The target is a putative restriction endonuclease domain-containing protein from Cyanobacteriota.

Target sequence: MTQTQVEPKLYSFDEFISWYPENSEVRYELHDGVIIEMPKPKGKHSNITGSLIEQLLIIIRQIGFGGVWTIPRESIIKPKREKSGYEPDIIVLNKQVLGDEPRWESESIIQNPDSVKLIVEVVSTNWRDDYYDKFRDYEEMGIEEYWIIDYAALGARKFIGNPKQPTIFVCNLVDKEYQMVTFIGNMTVVSPTLPQFNLTAQQIFDLAS

Starting binder sequence: MLTREDLRAIQRRYRRVMRILDKAVEESDGDNSEELADAMEDADDVFEYIMFILESRVDGNDGDDDDFRFYRRFFRR

In silico complex, binder last:
């Protein structure tokens, strides 16, 4: 007797949102119809994320957007690519335009790039997500600025060198394509979105401690 | 003839394999984990090129070939 092998169900974005448990202790993302459980962040990852948010809020106030730009928790980005949905480590939103987000108030879902000032991903074991899938999808949906913070040097040699080293990438849209600028060591990270940003790559990596 | 959905199915299966192998790299100690990671990066480059070739054969006329744009940047001359 032959046992029929059943392919796993692929979820639409809306099926994923309906499936997502309320008050979940686990974070999930949707990748091309596959629901992926996100690993629990290690302490260094959490330290960089939390400390960088503090620095970002300081700069946001300094450039005149205190109380206008916000860094909320647990937002889901809906890219143009079907059957995908991401929860970035850090997202900077402009509250003045969130009224144009049809699913923000009820579901914390962002789909209009005009709402987003910055996305930051802090690299973990699944580094391909940040360098390939999210890079592509954030570019395609029109996110103006995207950071990849590879503090543990997990990315491929072609991105972070051989031997590998901790690296920050700042990606900005120019003519609908990301231009990727690299920062290492004592290089001051340059952010067109945050012109007064003044930390070096190494200072950002040191936030992990 | 391969469709755009076929290419996405191939991509999904490749990424599933790579997620499993990433766990093996994370759990390994010593020199074998670096060697495995390097081999997997080499496989990524070959896979990206294969997908770039296959995409050129898919009849997509809406100008929506951004799925593999990143791969093109690494294989241009």
């Amino acid at each position: 007797m032959t046992q029929t092998q059943v392919e796993p169900k692929l979820y639409s974005f809306d099926e994923f949102i309906s499936w997502y448990p309320e008050n979940s202790e686990v974070r999930y993302e949707l990748h091309d119809g596959v629901i992926i459980e996100m690993p629990k962040p290690k302490g260094k990852h959490s330290n960089i994320t939390g400390s960088l948010i503090e620095q970002l809020l300081i700069i946001i106030r300094q450039i005149g957007f205190g109380g206008v730009w916000t860094i909320p928790r647990e937002s889901i980005i809906k890219p143009k690519r079907e059957k995908s949905g991401y929860e970035p480590d850090i997202i900077v939103l402009n509250k003045q335009v969130l009224g144009d987000e049809p699913r923000w108030e009820s579901e914390s879902i962002i789909q209009n790039p005009d709402s987003v000032k910055l996305i930051v991903e802090v690299v973990s074991t699944n580094w391909r997500d940040d360098y390939y899938d999210k890079f592509r999808d954030y570019e395609e949906m029109g996110i103006e600025e995207y950071w990849i913070i590879d503090y543990a040097a997990l990315g491929a040699r072609k991105f972070i060198g051989n031997p590998k080293q901790p690296t920050i990438f700042v990606c900005n849209l120019v003519d609908k394509e990301y231009q990727m600028v690299t920062f290492i060591g004592n290089m001051t990270v340059v952010s067109p979105t945050l012109p007064q940003f003044n930390l070096t790559a190494q200072q950002i990596f040191d936030l992990a401690s | 003839m391969l469709t755009r959905e076929d290419l996405r199915a191939i991509q999904r299966r490749y990424r599933r394999v790579m997620r499993i192998l990433d766990k093996a790299v994370e759990e390994s100690d010593g020199d074998n984990s670096e060697e495995l990671a390097d081999a997997m990066e080499d496989a990524d480059d070959v896979f990206e090129y294969i997908m770039f070739i296959l995409e050129s054969r898919v009849d997509g006329n809406d100008g929506d070939d951004d799925d593999f744009r990143f791969y093109r940047r690494f294989f241009r001359r």

All structures and outcomes here are predicted by a model rather than measured, and real binding may differ.

Problem: In round 1, what does R8K do? Binder R8, in helix 1, lies against target R81, a like charge.

Solution: Predicted binding is about the same. K8 makes no lasting contact, so the arginine pairing seems to matter little. The starting design remains the current lead.

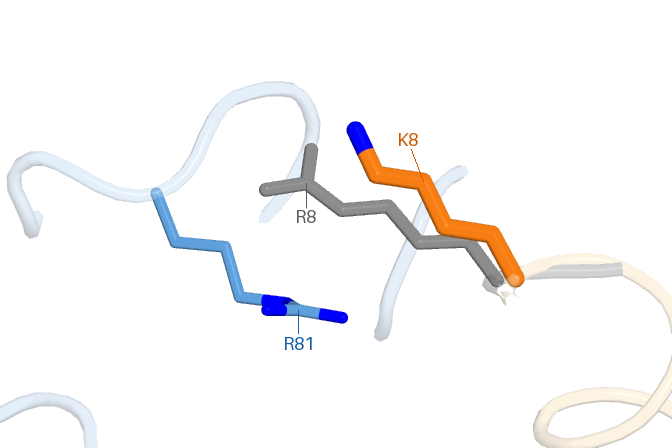
R8K beside target R81, with the old side chain gray, the new one orange and target residues blue. Here and below, any dashes link polar atoms that lie close in one sampled model; the discussion ignores those that don't recur across predictions.

Problem: What if R8K is joined by D38L? Binder D38, in helix 2, rests against target R157, forming a salt bridge and a backbone hydrogen bond.

Solution: The pair comes out level in the prediction and is dropped. K8 grazes target R81. L38 loses the salt bridge but keeps the packing and backbone bond, so this charge looks dispensable, perhaps because binder E41 and D42 are also placed to pair with R157.

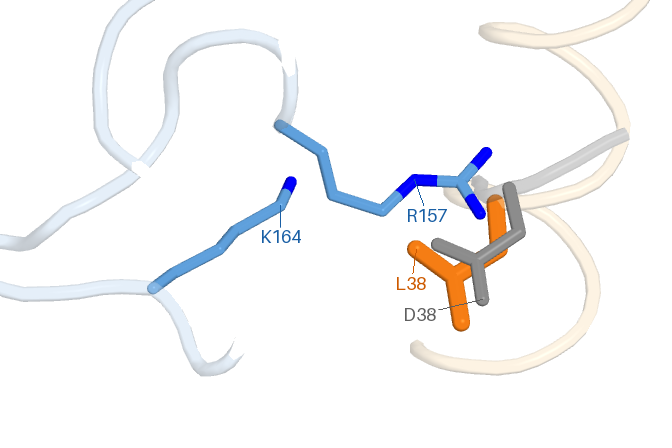
D38L with target R157 and K164.

Problem: Round 3 combines M40F and F74H. Binder M40, in helix 2, only brushes target R128, while F74, in helix 3, leans on target F159. How does the design fare?

Solution: It is a poorer predicted binder and is discarded. F40 still only brushes R128, H74 has no steady partner, and binder R73 loses its hydrogen bond to the backbone of target Y178. This round cannot say which substitution is responsible.

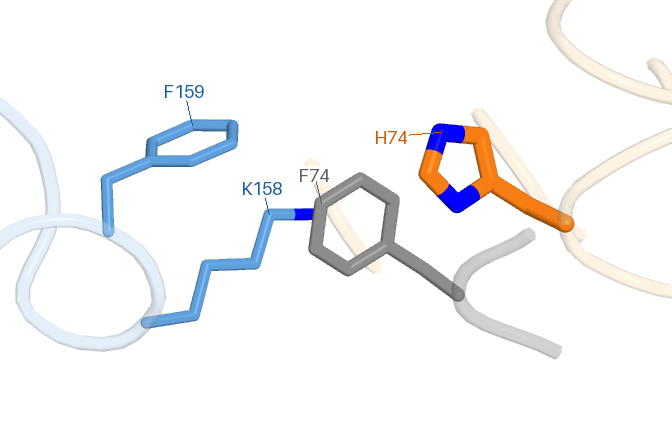
F74H with target K158 and F159.

Problem: What about R15Q with E41S? Binder R15, in helix 1, lies along target R128 and forms salt bridges with D129 and D133. Binder E41 nestles against target A156 and R157, bonds to the R157 backbone, and pairs with the charges of R157 and K164.

Solution: Predicted binding is far weaker, and the current lead stands. Q15 merely skims target R128, Y132 and D133, S41 is left with a hydrogen bond to K164, and the binder shifts position. Removing charge pairs from two helices at once probably unseats it, though the cost cannot be divided between them.

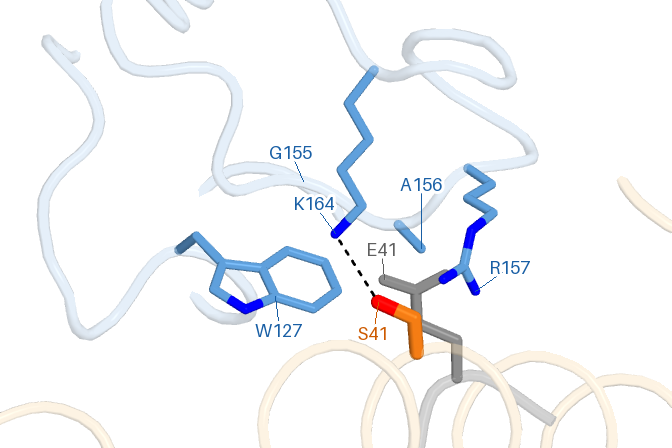
E41S with target W127, G155, A156, R157 and K164.

Problem: What does F74H do alone, replacing the binder ring that meets target F159?

Solution: The prediction hardly moves, and the substitution is not kept. H74 again finds no steady partner, and binder R73 again loses its bond to target Y178. Those losses are apparently tolerable, which points to M40F, or the combination, as the trouble in round 3.

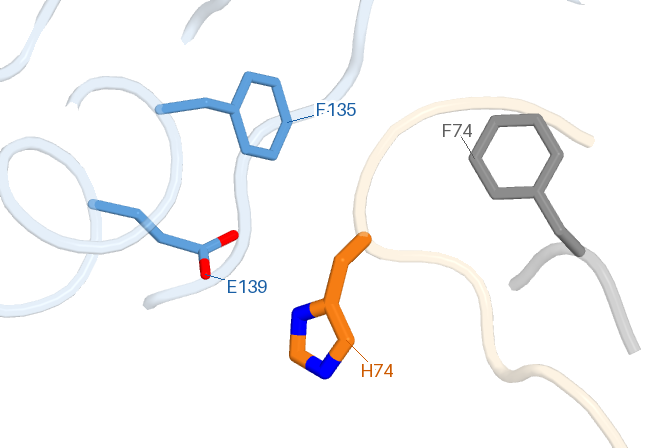
F74H with target F135 and E139, the old binder overlaid on the new pose.

Problem: Binder E48, in helix 2, touches and hydrogen-bonds to target Y132 and forms a salt bridge with K158. What follows from E48F?

Solution: This design comes out ahead in the prediction and becomes the current lead. F48 gives up both polar interactions but stays against Y132, while binder F70 trades contact with target F135 for R136. A nonpolar side chain probably suits the tyrosine ring better than a carboxylate, which is costly to strip of water.

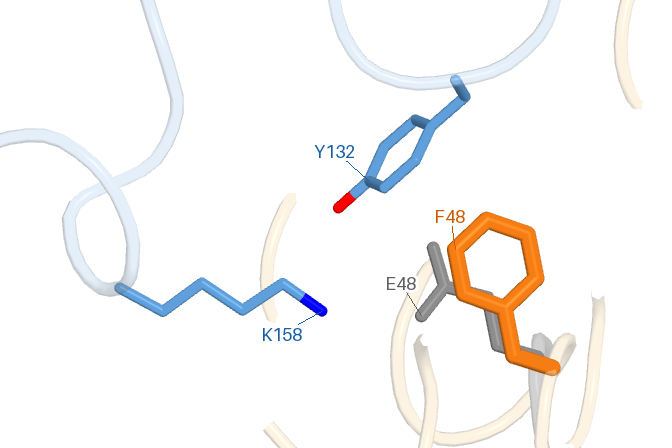
E48F with target Y132 and K158.

Problem: Binder A37, in helix 2, has no regular contact with the target. What does A37R change?

Solution: Predicted binding is essentially unchanged, so alanine stays. R37 finds no partner either. Salt bridges appear elsewhere, from binder R12 to target D32 and binder R69 to target E177, without evident benefit.

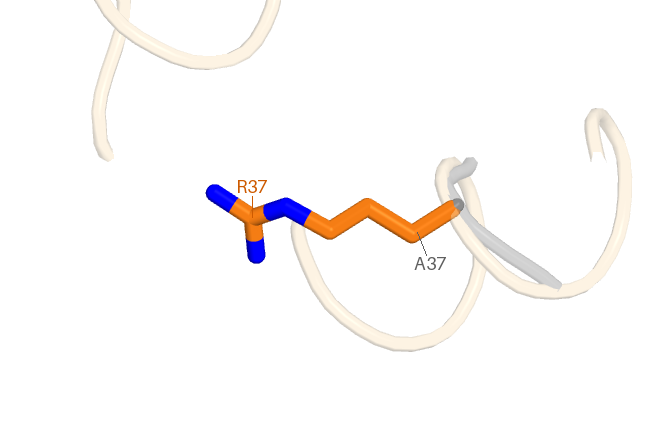
A37R, with no target residue near enough to be drawn.

Problem: Suppose A37R comes with R77L. Binder R77, the last residue of the chain, only just reaches target K158. What happens?

Solution: The design is predicted to bind about as tightly, and neither substitution is retained. R37 remains unengaged. L77 settles against K158, but a contact at a presumably mobile chain end may be worth little.

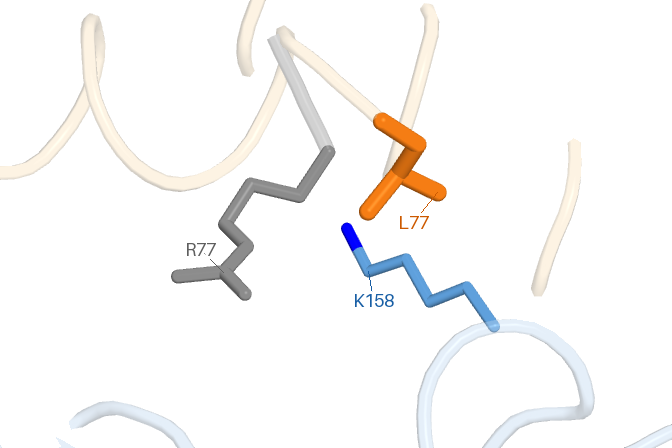
R77L with target K158.

Problem: Round 9 pairs R16L with D66P. Binder R16, in helix 1, grazes target P8, and D66, in helix 3, sits against the like charge of target E140. What is the result?

Solution: Predicted binding is stronger, and both enter the current lead. L16 makes a hydrophobic contact with target V34, while P66 stays against E140 without the negative charge. Better packing, relief of repulsion or both could explain the gain.

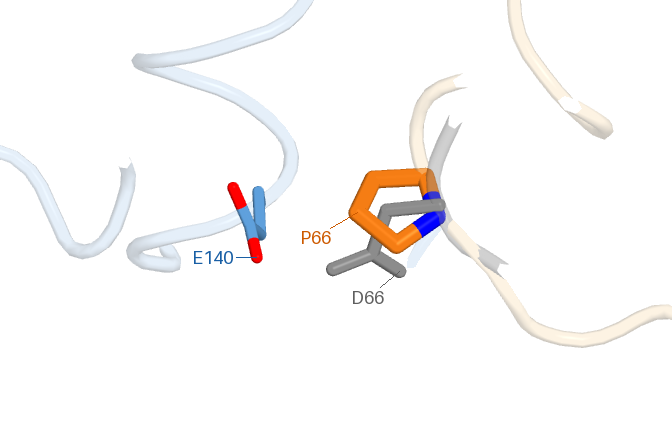
D66P with target E140.

Problem: How do M18Q, D22T and D38N fare together? In helix 1, binder M18 rests on target R128 and D22 forms a salt bridge with it. Binder D38 holds target R157 as before.

Solution: They finish level with the current lead in the prediction and are set aside. Q18 touches and hydrogen-bonds to R128, T22 meets target T125, and N38 swaps its salt bridge to R157 for a hydrogen bond. The neutral contacts may roughly replace the charged ones.

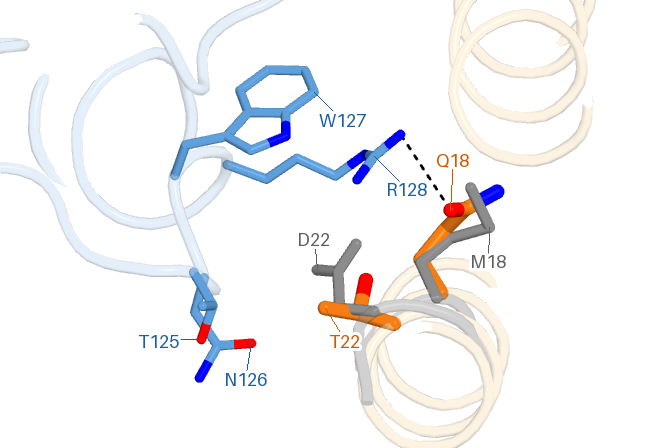
D22T and M18Q with target T125, N126, W127 and R128.

Problem: Consider R15F, M40R and D67P. Binder R15 bridges to target D129 and D133, M40 brushes target R128, and D67, in helix 3, pairs with target R81. Where does this design land?

Solution: It falls far behind in the prediction and is discarded. F15 lies against target R128 and Y132 but cannot pair with the aspartates, R40 brings positive charge near R128, and P67 has no steady contact. Binder L16 also loses target V34. Any of the substitutions could contribute, although R15 was replaced in the earlier large drop too.

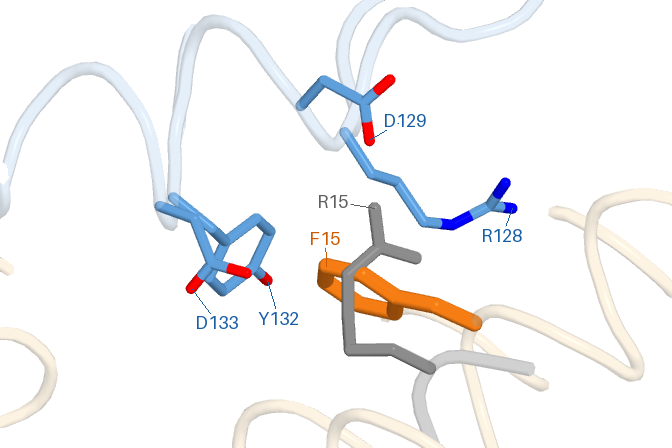
R15F with target R128, D129, Y132 and D133.

Problem: Binder Q11, in helix 1, hydrogen-bonds to target R81, and F48 sits against target Y132. What do Q11Y and F48I do?

Solution: Predicted binding holds steady, and the current lead is unchanged. Y11 switches to target D133, touching it and forming a hydrogen bond. I48 keeps the Y132 contact, suggesting that this position needs nonpolar bulk more than a ring, unless the two substitutions offset each other.

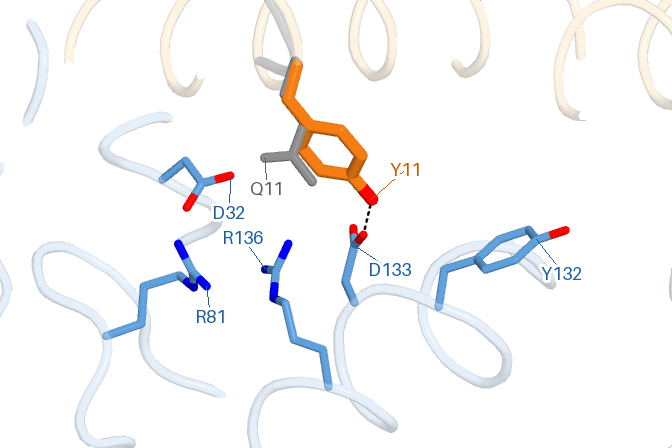
Q11Y with target D32, R81, Y132, D133 and R136.

Problem: What comes of R13K with D38N? Binder R13, in helix 1, forms a salt bridge with target E7, as D38 does with target R157.

Solution: This is neither a better nor a poorer predicted binder, and it is not adopted. K13 preserves the bridge, as its charge would suggest, although binder R12 loses its own to E7. N38 again hydrogen-bonds to R157.

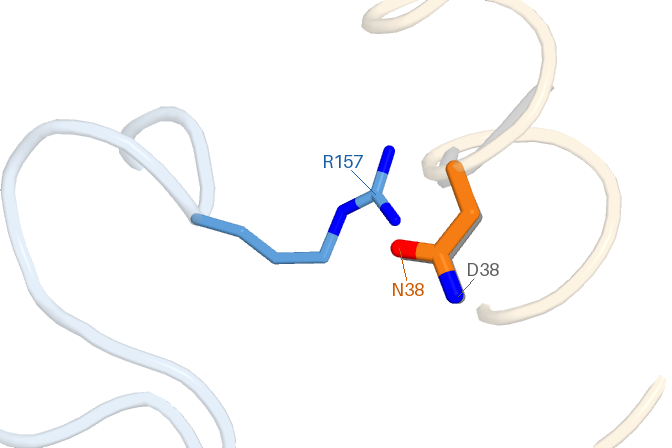
D38N with target R157.

Problem: What does D22T do by itself, at the binder position that pairs with target R128?

Solution: The prediction is much the same, so D22 stays. T22 rests against target T125, and binder D44 gains close contact with R128. These contacts may compensate, or the lost salt bridge may have been worth little.

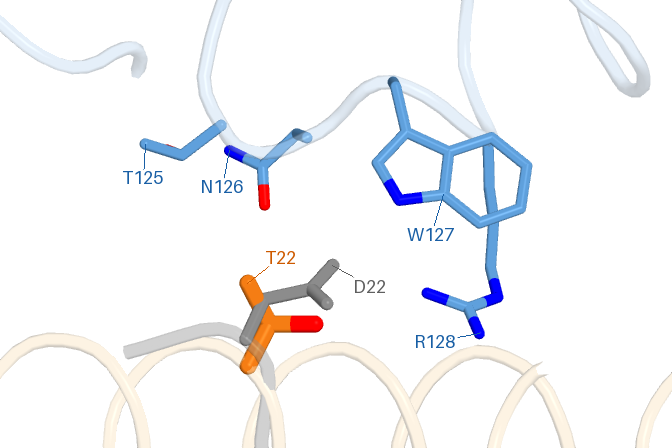
D22T with target T125, N126, W127 and R128.

Problem: And D38N alone, where the binder's aspartate grips target R157?

Solution: Predicted binding shows no real change, and the current lead stays. N38 keeps the packing and backbone bond, with a hydrogen bond replacing the salt bridge. Leucine kept those same two features, so they may matter more here than charge.

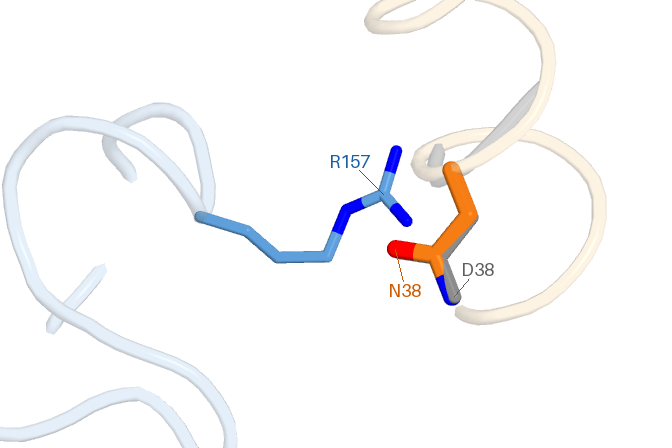
D38N with target R157.

Problem: Round 16 tries R15Y and R19Y in helix 1. Binder R15 pairs with target D129 and D133, while R19 pairs with D129, hydrogen-bonds to H31 and lies against I36. How do the tyrosines fare?

Solution: The design is predicted to bind much more weakly and is dropped. Y15 touches target D133 and Y19 touches N126, but their salt bridges are gone. This acidic patch probably needs positive partners, a reading that fits glutamine, phenylalanine and tyrosine at binder position 15, although none was tested alone.

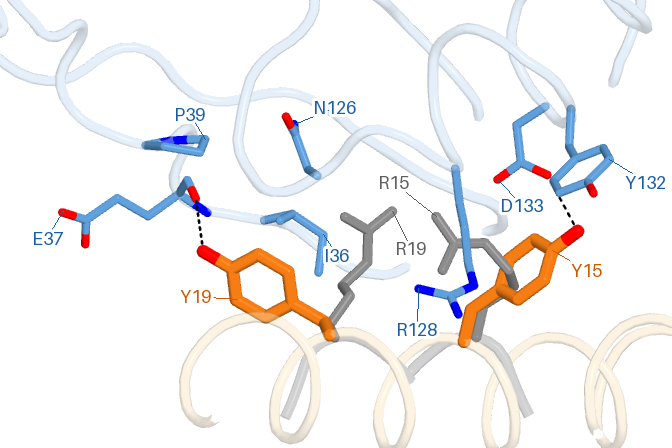
R15Y and R19Y with target I36, E37, P39, N126, R128, Y132 and D133.

Problem: What about R13F, E26S and F74M? Binder R13 pairs with target E7, and E26, in helix 1, pairs with target K42 and touches T125. Binder F74 now lies among target Y132, F135 and F159, with a backbone hydrogen bond to K158.

Solution: The prediction is about even, and none is carried forward. F13 rests against E7, S26 loses contact, and M74 keeps its predecessor's partners except F159, which binder R77 now touches. The lost salt bridges appear to be peripheral, and methionine seems an adequate neighbor for the target's rings.

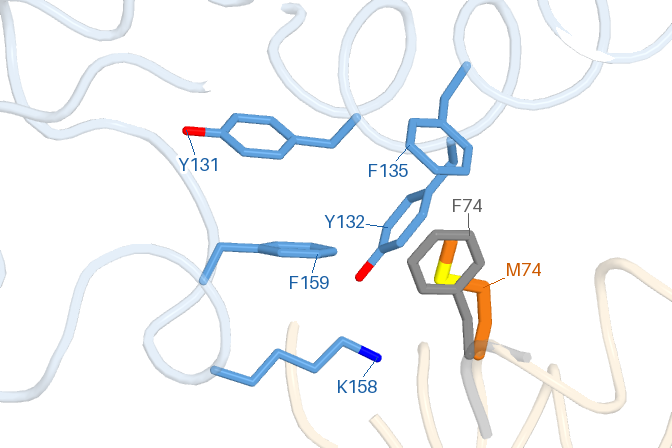
F74M with target Y131, Y132, F135, K158 and F159.

Problem: What happens with Q11Y, D22T and D67Q? Binder Q11 hydrogen-bonds to target R81, D22 pairs with target R128, and D67 pairs with R81.

Solution: The design is a better predicted binder and takes over as the current lead. Y11 touches and hydrogen-bonds to target D133, T22 meets T125, and Q67 hydrogen-bonds to R81 and R136 while lying against the latter. Binder M40 and D44 also gain hydrogen bonds to target R128 and Y132, respectively. Q11Y and D22T appeared earlier in designs with no gain, so D67Q or the combination may be responsible, but D67Q was never isolated.

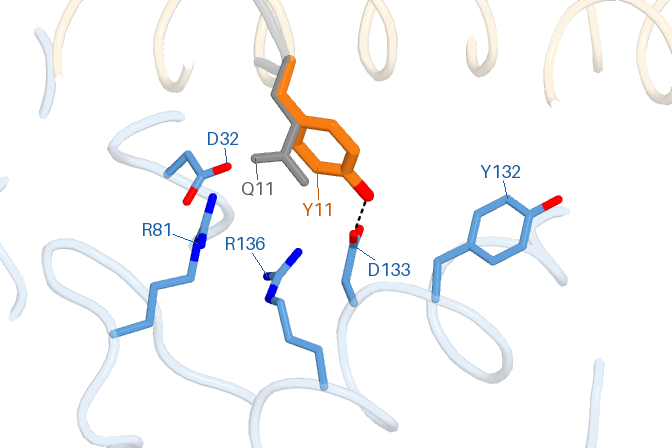
Q11Y with target D32, R81, Y132, D133 and R136.

This design is the best overall. It carries Q11Y, R16L, D22T, E48F, D66P and D67Q, and is predicted to bind far more tightly than the start, with a confidently modelled interface.

Final binder sequence: MLTREDLRAIYRRYRLVMRILTKAVEESDGDNSEELADAMEDADDVFFYIMFILESRVDGNDGDDPQFRFYRRFFRR

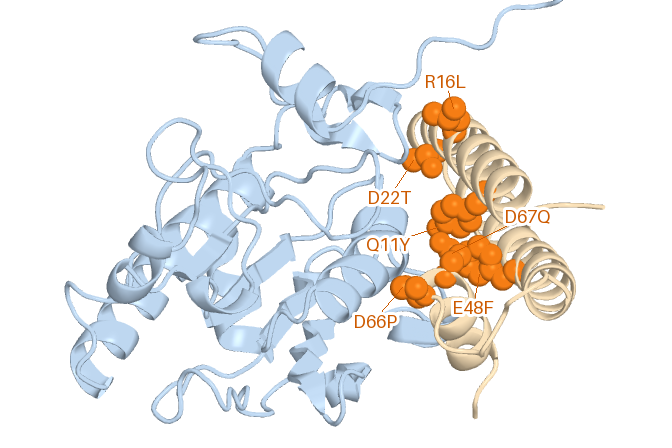
The final complex, with the target pale blue, the binder pale orange and side chains that differ from the start as orange spheres.

What does this target want from a binder? The predictions favor arginines at binder positions 15 and 19, facing the acidic patch of target D129 and D133, and glutamate at 41, facing target R157 and K164. They also favor a nonpolar side chain at 48 against target Y132, where binder F70 and F74 lie as well. Leucine at 16 against target V34 and an uncharged proline at 66 beside target E140 are favored as a pair. Tyrosine at 11, threonine at 22 and glutamine at 67 are favored as a group, offering neutral polar contacts to target D133, T125, R81 and R136.

Binder positions 8, 13, 26, 37, 38, 74 and 77 appear tolerant of the substitutions tried. The predictions argue against removing the central salt bridges, above all those of binder R15, and more tentatively against phenylalanine or arginine at binder position 40, next to target R128.